# Interface mutations in a nanobody designed against Vts1p

The target was Vts1p from *Saccharomyces cerevisiae*.

Target sequence: GSNVFNNTITHPNAGPTSATSTSTSSNGNTPLSSNSSMNPKSLTDPKLLKNIPMWLKSLRLHKYSDALSGTPWIELIYLDDETLEKKGVLALGARRKLLKAFGIVIDYKERDLIDRSAY

Starting nanobody, numbered sequentially along the chain: QVQLVESGGGSVQAGGSLRLSCAASGKTDSIKVFGWFRQAPGKEREGVAALRPIVGRTYYADSVKGRFTVSLDNAKNTVYLQMNSLKPEDTALYYCAASTRHLKSPLSPGGYAYWGQGTQVTVSA

Here is the predicted structure of the unmutated complex.
């Protein structure tokens, strides 16, 4: 996110305006990035939570579907870095992205903001 | 590979305020939960406050809610515990703790792998 101390720098769209899906650490040349997929409503969509391969695809992490789809979402979100690595998520960036997404889902779950149909 | 160092403890009269600091070093971007715990003589360690850095969500024990505030300065990798309206029953050794796991119960000590050495807070009547 943008630095709250820069009252004029709210991340002045250093990227292009195109709505193309891309896998980057921040805003890139396209507006579709991992940041847009990290919004809480997308991450907590009941249809995605009940279909982990599609949940992972929304994060551009579907190469890990075989490793992770056997774990229901309510258990998956509490896996730690070590367990993700043991399950085959060997890329550090992928594990960091997963753990960030898990934290967002956990927050929504604790606030009772996840639709009953996801359970 | 996370180190935690507390500071800011001391003695204060009831009704006073103290701010504890916990400087984190090492793989600090891996921290998913920070916690403040305390232990009075003869008692078990209990959760006081906790914070999930990813969304800034905070947790408080009922006994301190409204009086204590936990916060995080990401630039300094430092967690604070602002303690206002202190009471003699707040007297304890205060510990900072961190977990690289998204804990289900942030106020329970059992999931925290990293601990500071503690800082004493003494509140006199």
């Amino acid at each position: 996110g943008s630095n709250v101390f820069n009252n004029t720098i709210t991340h002045p769209n250093a990227g292009p305006t195109s709505a193309t899906s891309t896998s980057t650490s921040s805003n890139g040349n396209t507006p579709l990035s991992s940041n847009s997929s990290m919004n809480p409503k997308s991450l907590t969509d009941p249809k995605l939570l009940k279909n982990i391969p599609m949940w992972l695809k929304s994060l551009r992490l579907h190469k890990y579907s075989d490793a992770l789809s056997g774990t229901p979402w309510i258990e998956l979100i509490y896996l730690d870095d070590e367990t993700l690595e043991k399950k085959g998520v060997l890329a550090l960036g992928a594990r960091r992205k997963l753990l960030k997404a898990f934290g967002i889902v956990i927050d929504y779950k604790e606030r009772d903001l996840i639709d009953r149909s996801a359970y | 590979q996370v180190q935690l160092v507390e500071s800011g403890g001391g003695s204060v009269q009831a009704g006073g305020s103290l701010r504890l600091s916990c400087a984190a070093s090492g793989k600090t971007d891996s921290i998913k939960v920070f916690g403040w715990f305390r232990q009075a003589p003869g008692k078990e360690r209990e959760g006081v406050a906790a914070l999930r850095p990813i969304v800034g969500r905070t947790y408080y024990a009922d006994s301190v809610k409204g009086r204590f505030t936990v916060s995080l300065d990401n630039a300094k990798n430092t967690v604070y515990l602002q303690m206002n309206s202190l009471k003699p029953e707040d007297t304890a050794l205060y510990y900072c703790a961190a977990s690289t796991r998204h804990l289900k119960s942030p106020l329970s000590p059992g999931g925290y792998a990293y601990w500071g050495q503690g800082t004493q807070v003494t509140v006199s009547a």

All structures and binding changes described here were computed predictions, not measurements.

## Y59S + K104A

Binding under Y59S + K104A was predicted to be impaired relative to the starting design, the initial reference. The binder's Y59, in CDR2, had packed against and hydrogen-bonded to target E110, while its K104, in CDR3, had rested on target Y78. Both side chains were shortened, and the variant could not be placed reliably on the target. Their separate effects were unresolved, and neither mutation was kept.

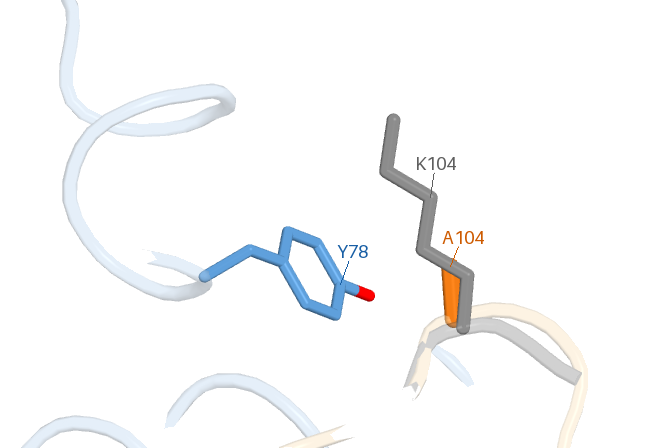
K104A beside target Y78, with the old side chain in gray, the new one in orange and target residues in blue. The close-ups each come from a single predicted structure, whose polar contacts are dashed; the text counts only contacts that most of the models share.

## H102L

The H102L variant was predicted to bind about as strongly as the reference. In CDR3, H102 had hydrogen-bonded to the backbone of target L99 and contacted target I106. Leucine cannot form a side-chain hydrogen bond, but in a shifted pose it lay against target F102 and I106. Nonpolar packing may have compensated for the lost bond. The reference retained histidine.

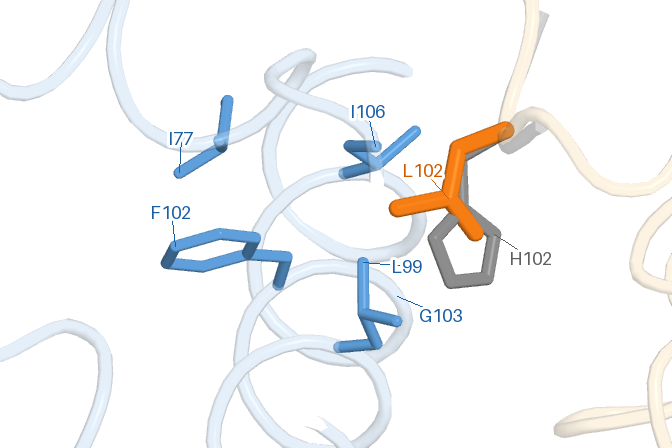
H102L among target I77, L99, F102, G103 and I106.

## I54V + R101D

With I54V + R101D, predicted binding deteriorated sharply, and no dependable pose emerged. The binder's I54, in CDR2, had packed against target K100 and G103, and its R101, in CDR3, had formed a salt bridge with target D80. Valine removed only one carbon, whereas aspartate reversed a charge beside an acidic partner. Repulsion was therefore a plausible cause, although the pairing did not isolate it.

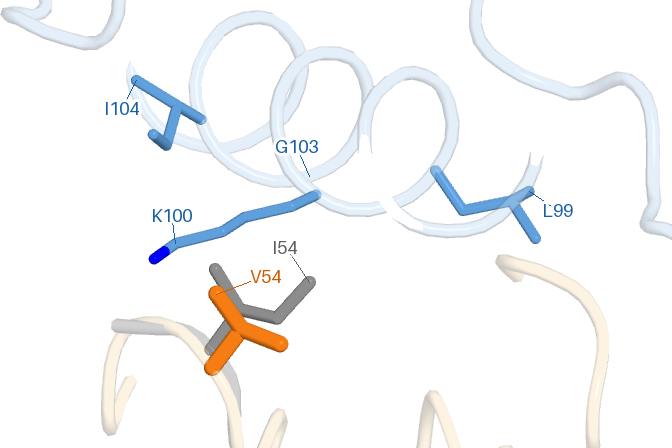
I54V near target L99, K100, G103 and I104.

## K32M

K32M appeared to boost predicted binding and became the new reference. This CDR1 position contacted target L99 both before and after the mutation, although the pose shifted. Methionine has a long, flexible side chain like lysine but carries no charge, which probably made it a better neighbor for the nonpolar leucine.

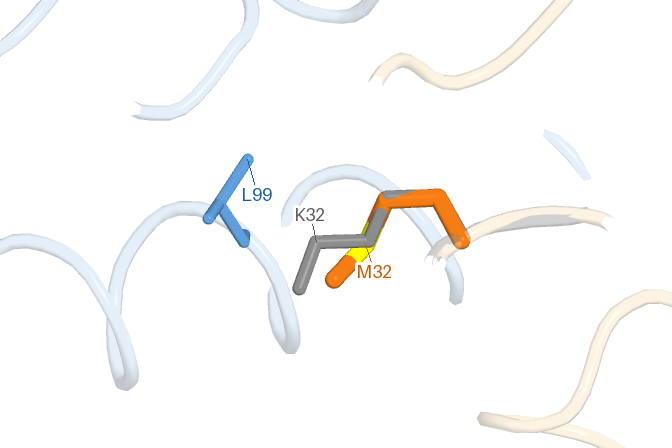
K32M against target L99.

## P53V

Modelled binding was essentially preserved under P53V. Neither proline nor valine at this CDR2 position made a persistent contact with the target. The pose moved, and the adjacent binder residue I54 regained a contact with target G103 that the K32M reference lacked. This brought no evident benefit, and the reference was unchanged.

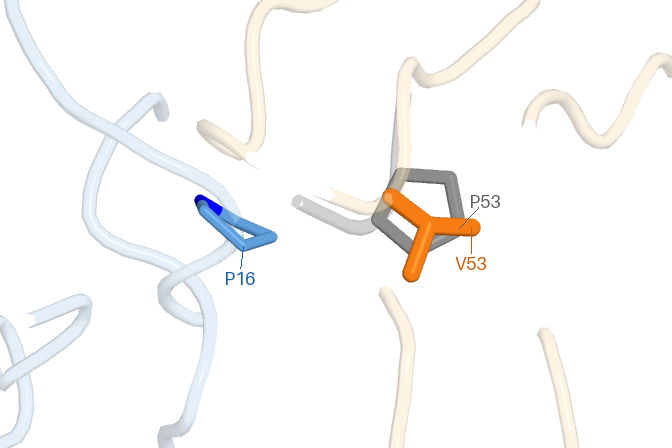
P53V with target P16.

## I54V + S105V

The binder carrying I54V + S105V was expected to bind about as well as the reference. Its I54 had contacted target K100, and in a shifted pose V54 reached both K100 and G103. Position 105, in CDR3, stayed free of stable contacts. Although not adopted, this variant suggested that valine could serve at position 54, pointing to R101D as the likelier cause of the earlier loss.

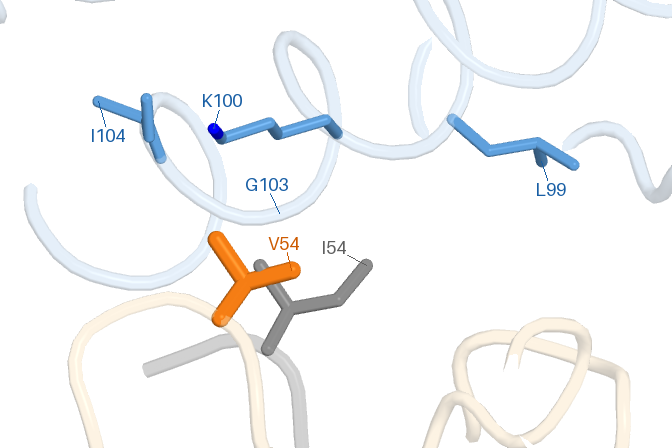
I54V alongside target L99, K100, G103 and I104.

## R57S + H102K

Relative to the reference, predicted binding fell steeply with R57S + H102K, leaving no credible pose. The binder's R57, in CDR2, had formed salt bridges with target D107 and E110, despite lying near the positively charged target R111. Serine could supply neither its charge nor its reach. Meanwhile, lysine replaced the histidine that had bonded to the target's L99 backbone, introducing a charge where the target offered the nonpolar I106. Either mutation could have been responsible.

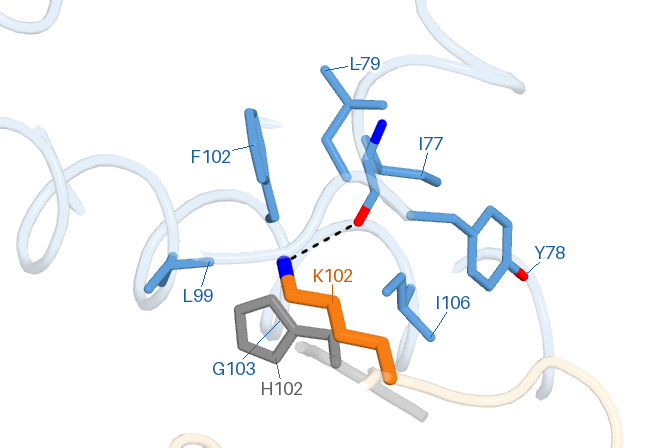
H102K with target residues including Y78, L99, F102 and I106.

## G56Y + T100H

G56Y + T100H appeared to compromise binding in the prediction. Binder position 56, in CDR2, had no lasting target contact as either glycine or tyrosine. In CDR3, T100 had only grazed target D80 and D81, and histidine did not maintain even that. The pose shifted and binder R57 lost its salt bridge with target E110. The larger side chains may have acted indirectly on their loops, but the contacts did not establish a cause.

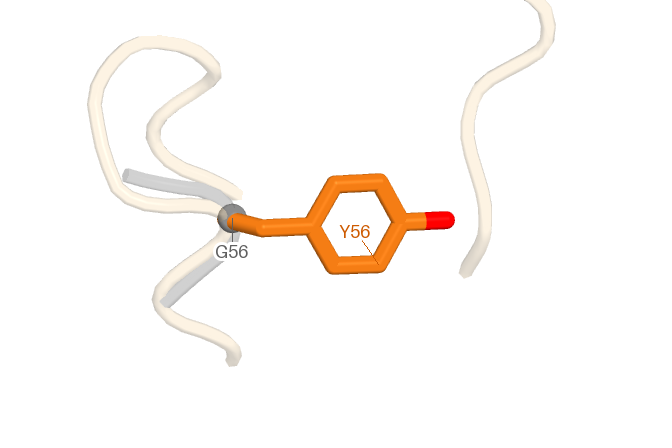
G56Y, with no target residue near enough to be drawn.

## Y59A

Under Y59A, computed binding was largely preserved. Alanine gave up the tyrosine's hydrogen bond and packing with target E110. As the pose adjusted, binder R57 also lost its salt bridge to E110 and settled against target R111. These particular contacts with E110 thus seemed dispensable, which cast suspicion on K104A in the first variant, although serine and alanine need not behave alike. Y59A was not carried forward.

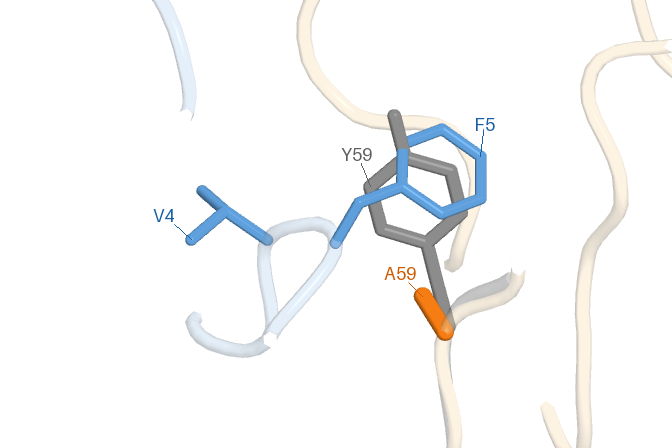
Y59A near target V4 and F5.

## G56D + Y59K

The G56D + Y59K variant was predicted to bind far more strongly and replaced the reference. Neither new CDR2 side chain held a consistent target contact, and the binder's Y59 interactions with target E110 disappeared. In the shifted pose, binder R57 exchanged its E110 salt bridge for packing against target R111, while binder H102 gained a hydrogen bond to the backbone of target G103.

The R57 rearrangement had also accompanied the neutral Y59A, so the added backbone bond was the more distinctive change. Better seating of the loops was a possible explanation, but the gain could not be assigned to either mutation alone.

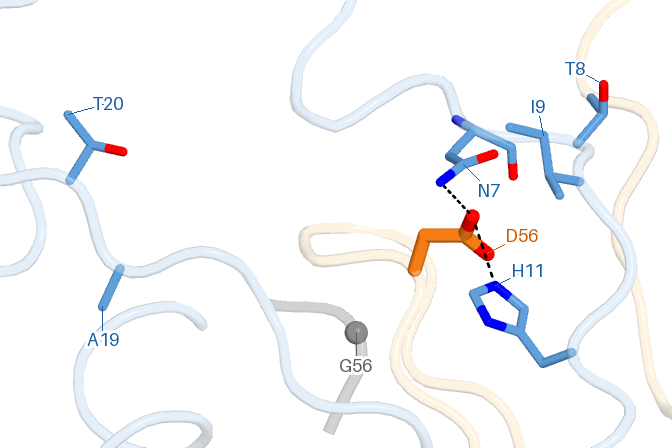
G56D with target N7, T8, I9, H11, A19 and T20.

## I54F + H102M

For I54F + H102M, modelled binding deteriorated greatly, and the binder adopted a different pose. Its residue 54 moved from target K100 to L99. Methionine at binder position 102 kept the contact with target I106 and reached Y78, but lacked histidine's hydrogen bonds to the backbone of L99 and G103. Losing those bonds may have mattered, though leucine had been tolerated in an earlier background, and the bulky phenylalanine could equally have displaced the binder.

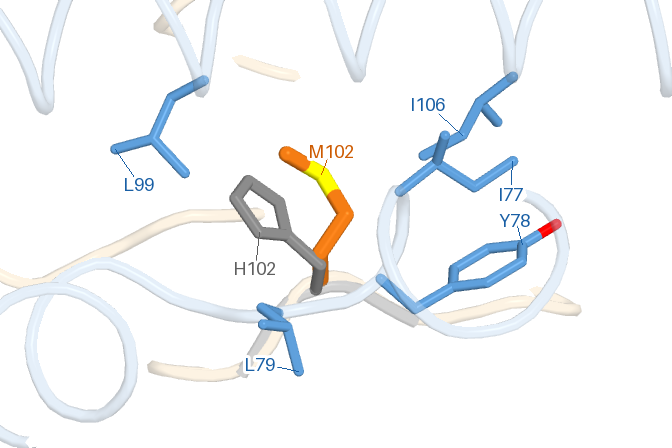
H102M among target I77, Y78, L79, L99 and I106.

## R57L

R57L alone appeared to weaken predicted binding severely, and the complex could no longer be modelled with confidence. The binder's arginine had formed a salt bridge with target D107 and packed against target R111. Leucine removed the like-charge pairing with R111, but also the positive charge facing D107. The result suggested that arginine's charge and reach were worth much more than any repulsion it incurred.

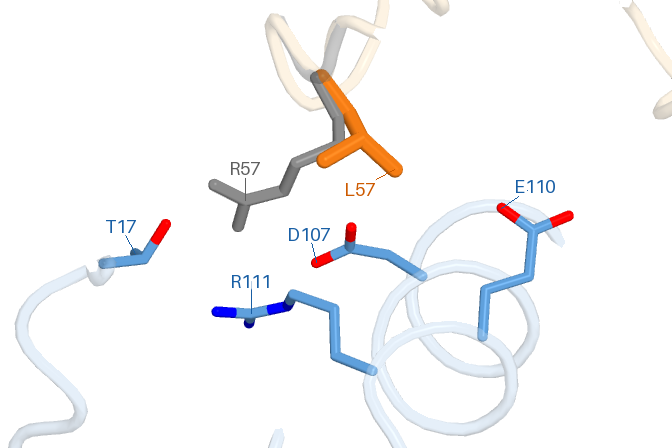
R57L near target T17, D107, E110 and R111.

## M32F + R52W

Binding under M32F + R52W was predicted to be heavily impaired, with no well-defined pose. The binder's M32 had rested on target L99, and its R52, in CDR2, had formed a salt bridge with target E110. Phenylalanine preserved the nonpolar character of position 32, whereas tryptophan replaced a flexible cation with a large neutral ring system. R52W was the likelier culprit on chemical grounds, but was not tested alone.

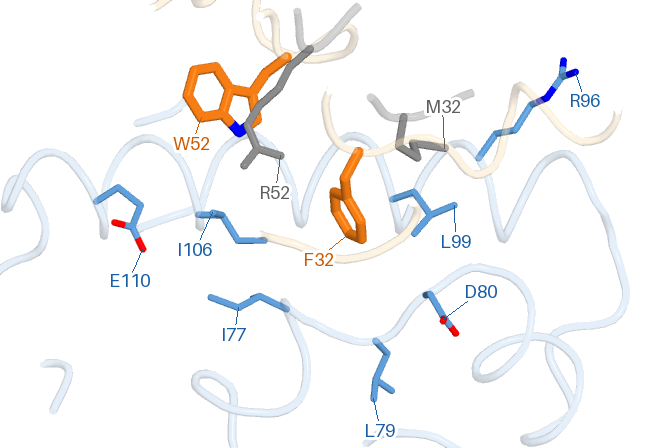
M32F + R52W with target residues including R96, L99, I106 and E110.

## S30G + I54P

The S30G + I54P binder was predicted to bind much more weakly than the reference, and its placement was uncertain. Its S30, in CDR1, had made no regular target contact, while its I54 had lain against target K100. Proline restricts the backbone and may have distorted CDR2 at a contact point. Glycine could also have loosened CDR1.

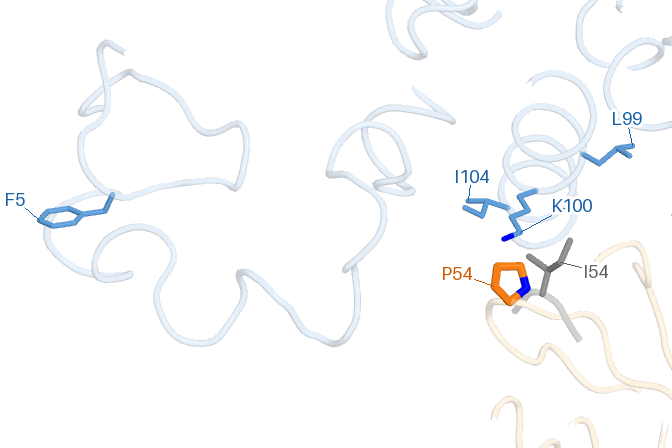
I54P near target F5, L99, K100 and I104.

## M32V + R57D

Predicted binding declined substantially with M32V + R57D. The smaller valine still touched target L99, but binder residue 57, formerly paired with target D107, now placed a negative charge near both D107 and E110. In the shifted pose, binder K59 formed a salt bridge with target E110 and binder H102 packed against target G103, while binder R101 lost its salt bridge with target D80. Repulsion at position 57 probably outweighed the new contacts, consistent with the other replacements of R57, although M32V may have contributed.

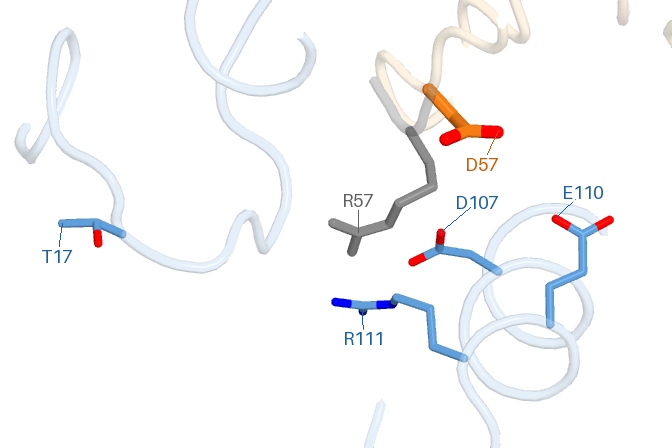
R57D beside target T17, D107, E110 and R111.

## M32Y + P53V

M32Y + P53V appeared to strengthen modelled binding, and both mutations entered the reference. The pose shifted, with tyrosine taking over methionine's contact with target L99, while binder position 53 remained without a stable partner. The aromatic ring may have covered the leucine more effectively. P53V had been neutral alone, which favored M32Y as the source of the gain, but that comparison came from an earlier background. The tolerance of a ring here also pointed to R52W in the M32F + R52W result.

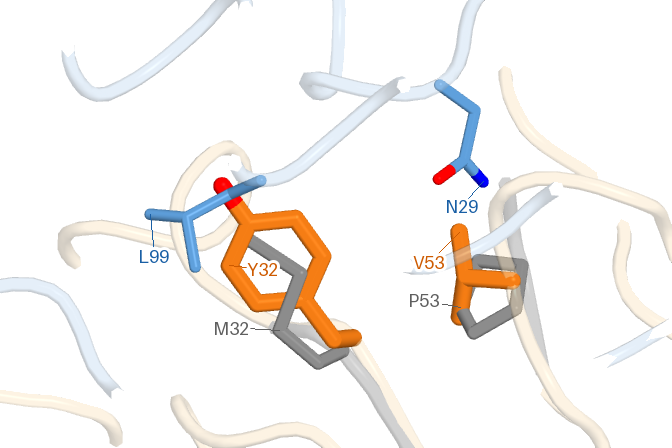
M32Y + P53V with target N29 and L99.

## V53Y + R101S

Under V53Y + R101S, binding was expected to be impaired. Binder position 53 again made no sustained target contact. Binder R101, which in this reference packed against target D80 without a salt bridge, became a serine that scarcely reached it. The pose shifted and binder K59 gained a salt bridge with target E110. The decline could have reflected reduced contact with D80 or poor accommodation of tyrosine within CDR2.

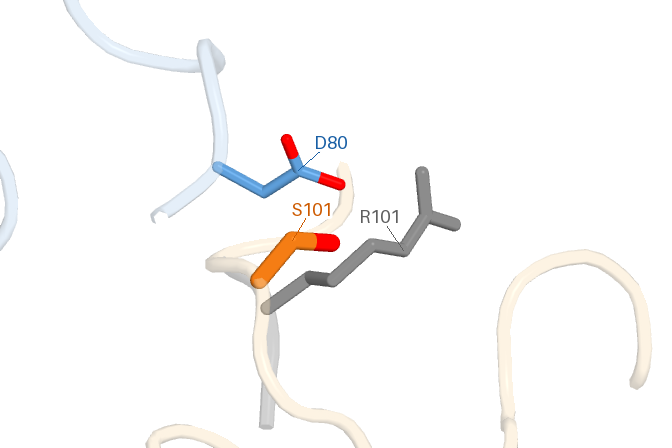
R101S beside target D80.

## D29N + R101G

The D29N + R101G variant was predicted to bind about as strongly as the reference and was not adopted. In CDR1, the binder's salt bridge from D29 to target R96 gave way to simple packing by asparagine, while G101 only brushed target D80. In the shifted pose, binder T100 formed a backbone-to-backbone hydrogen bond with target D81, and binder H102 packed against target L99. Glycine's flexibility may have permitted these compensating contacts. Arginine was thus not indispensable at position 101, leaving V53Y a plausible contributor to the preceding loss.

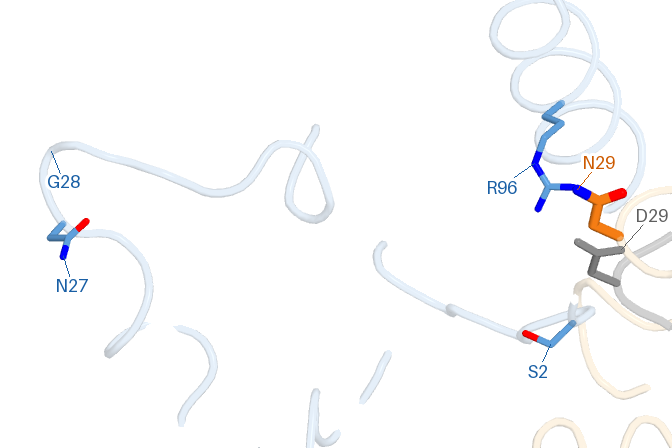
D29N with target S2, N27, G28 and R96.

## The resulting design and the preferences of Vts1p

The best design carried K32Y + P53V + G56D + Y59K. It was predicted to bind far more strongly than the starting nanobody, with a confidently modelled interface.

Final sequence: QVQLVESGGGSVQAGGSLRLSCAASGKTDSIYVFGWFRQAPGKEREGVAALRVIVDRTKYADSVKGRFTVSLDNAKNTVYLQMNSLKPEDTALYYCAASTRHLKSPLSPGGYAYWGQGTQVTVSA

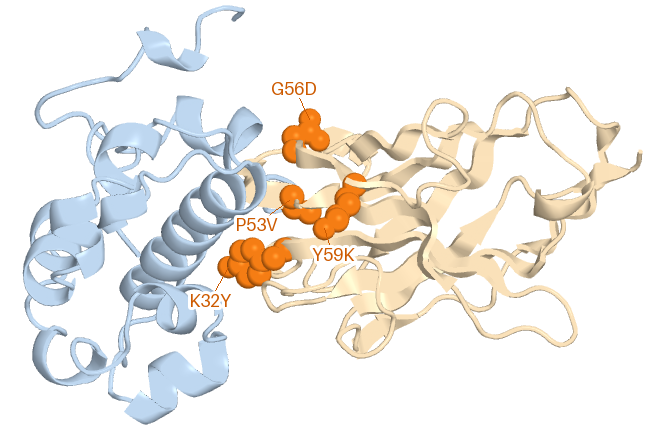
The final complex, with the target in pale blue, the binder in pale orange and side chains that differ from the start as orange spheres.

On this largely helical site, the predictions favored positive charges facing target D107 and E110, supplied by binder R57 and R52. The evidence was clearest for R57, whose replacement alone was very costly. They also favored an uncharged, sizeable side chain at binder position 32 against target L99, with tyrosine in the best design. A branched aliphatic residue, isoleucine or valine, suited position 54 against target K100, while binder V55 covered target I104 and D107.

In CDR3, H102 combined hydrogen bonds to the target's L99 and G103 backbone with packing on I106, although leucine was tolerated in the starting design. Binder K104 against target Y78 seemed worth retaining, on indirect evidence. The contacts of binder D29 with target R96 and binder R101 with target D80 appeared more negotiable. The largest predicted gain came from D56 and K59 together, neither in steady contact, so positions bordering the interface also deserved attention.

The predictions argued against removing or reversing the charge at binder position 57. Less directly, because these mutations came in pairs, they disfavored tryptophan at 52, phenylalanine or proline at 54, lysine or methionine at 102, and an acidic residue at 101 facing target D80.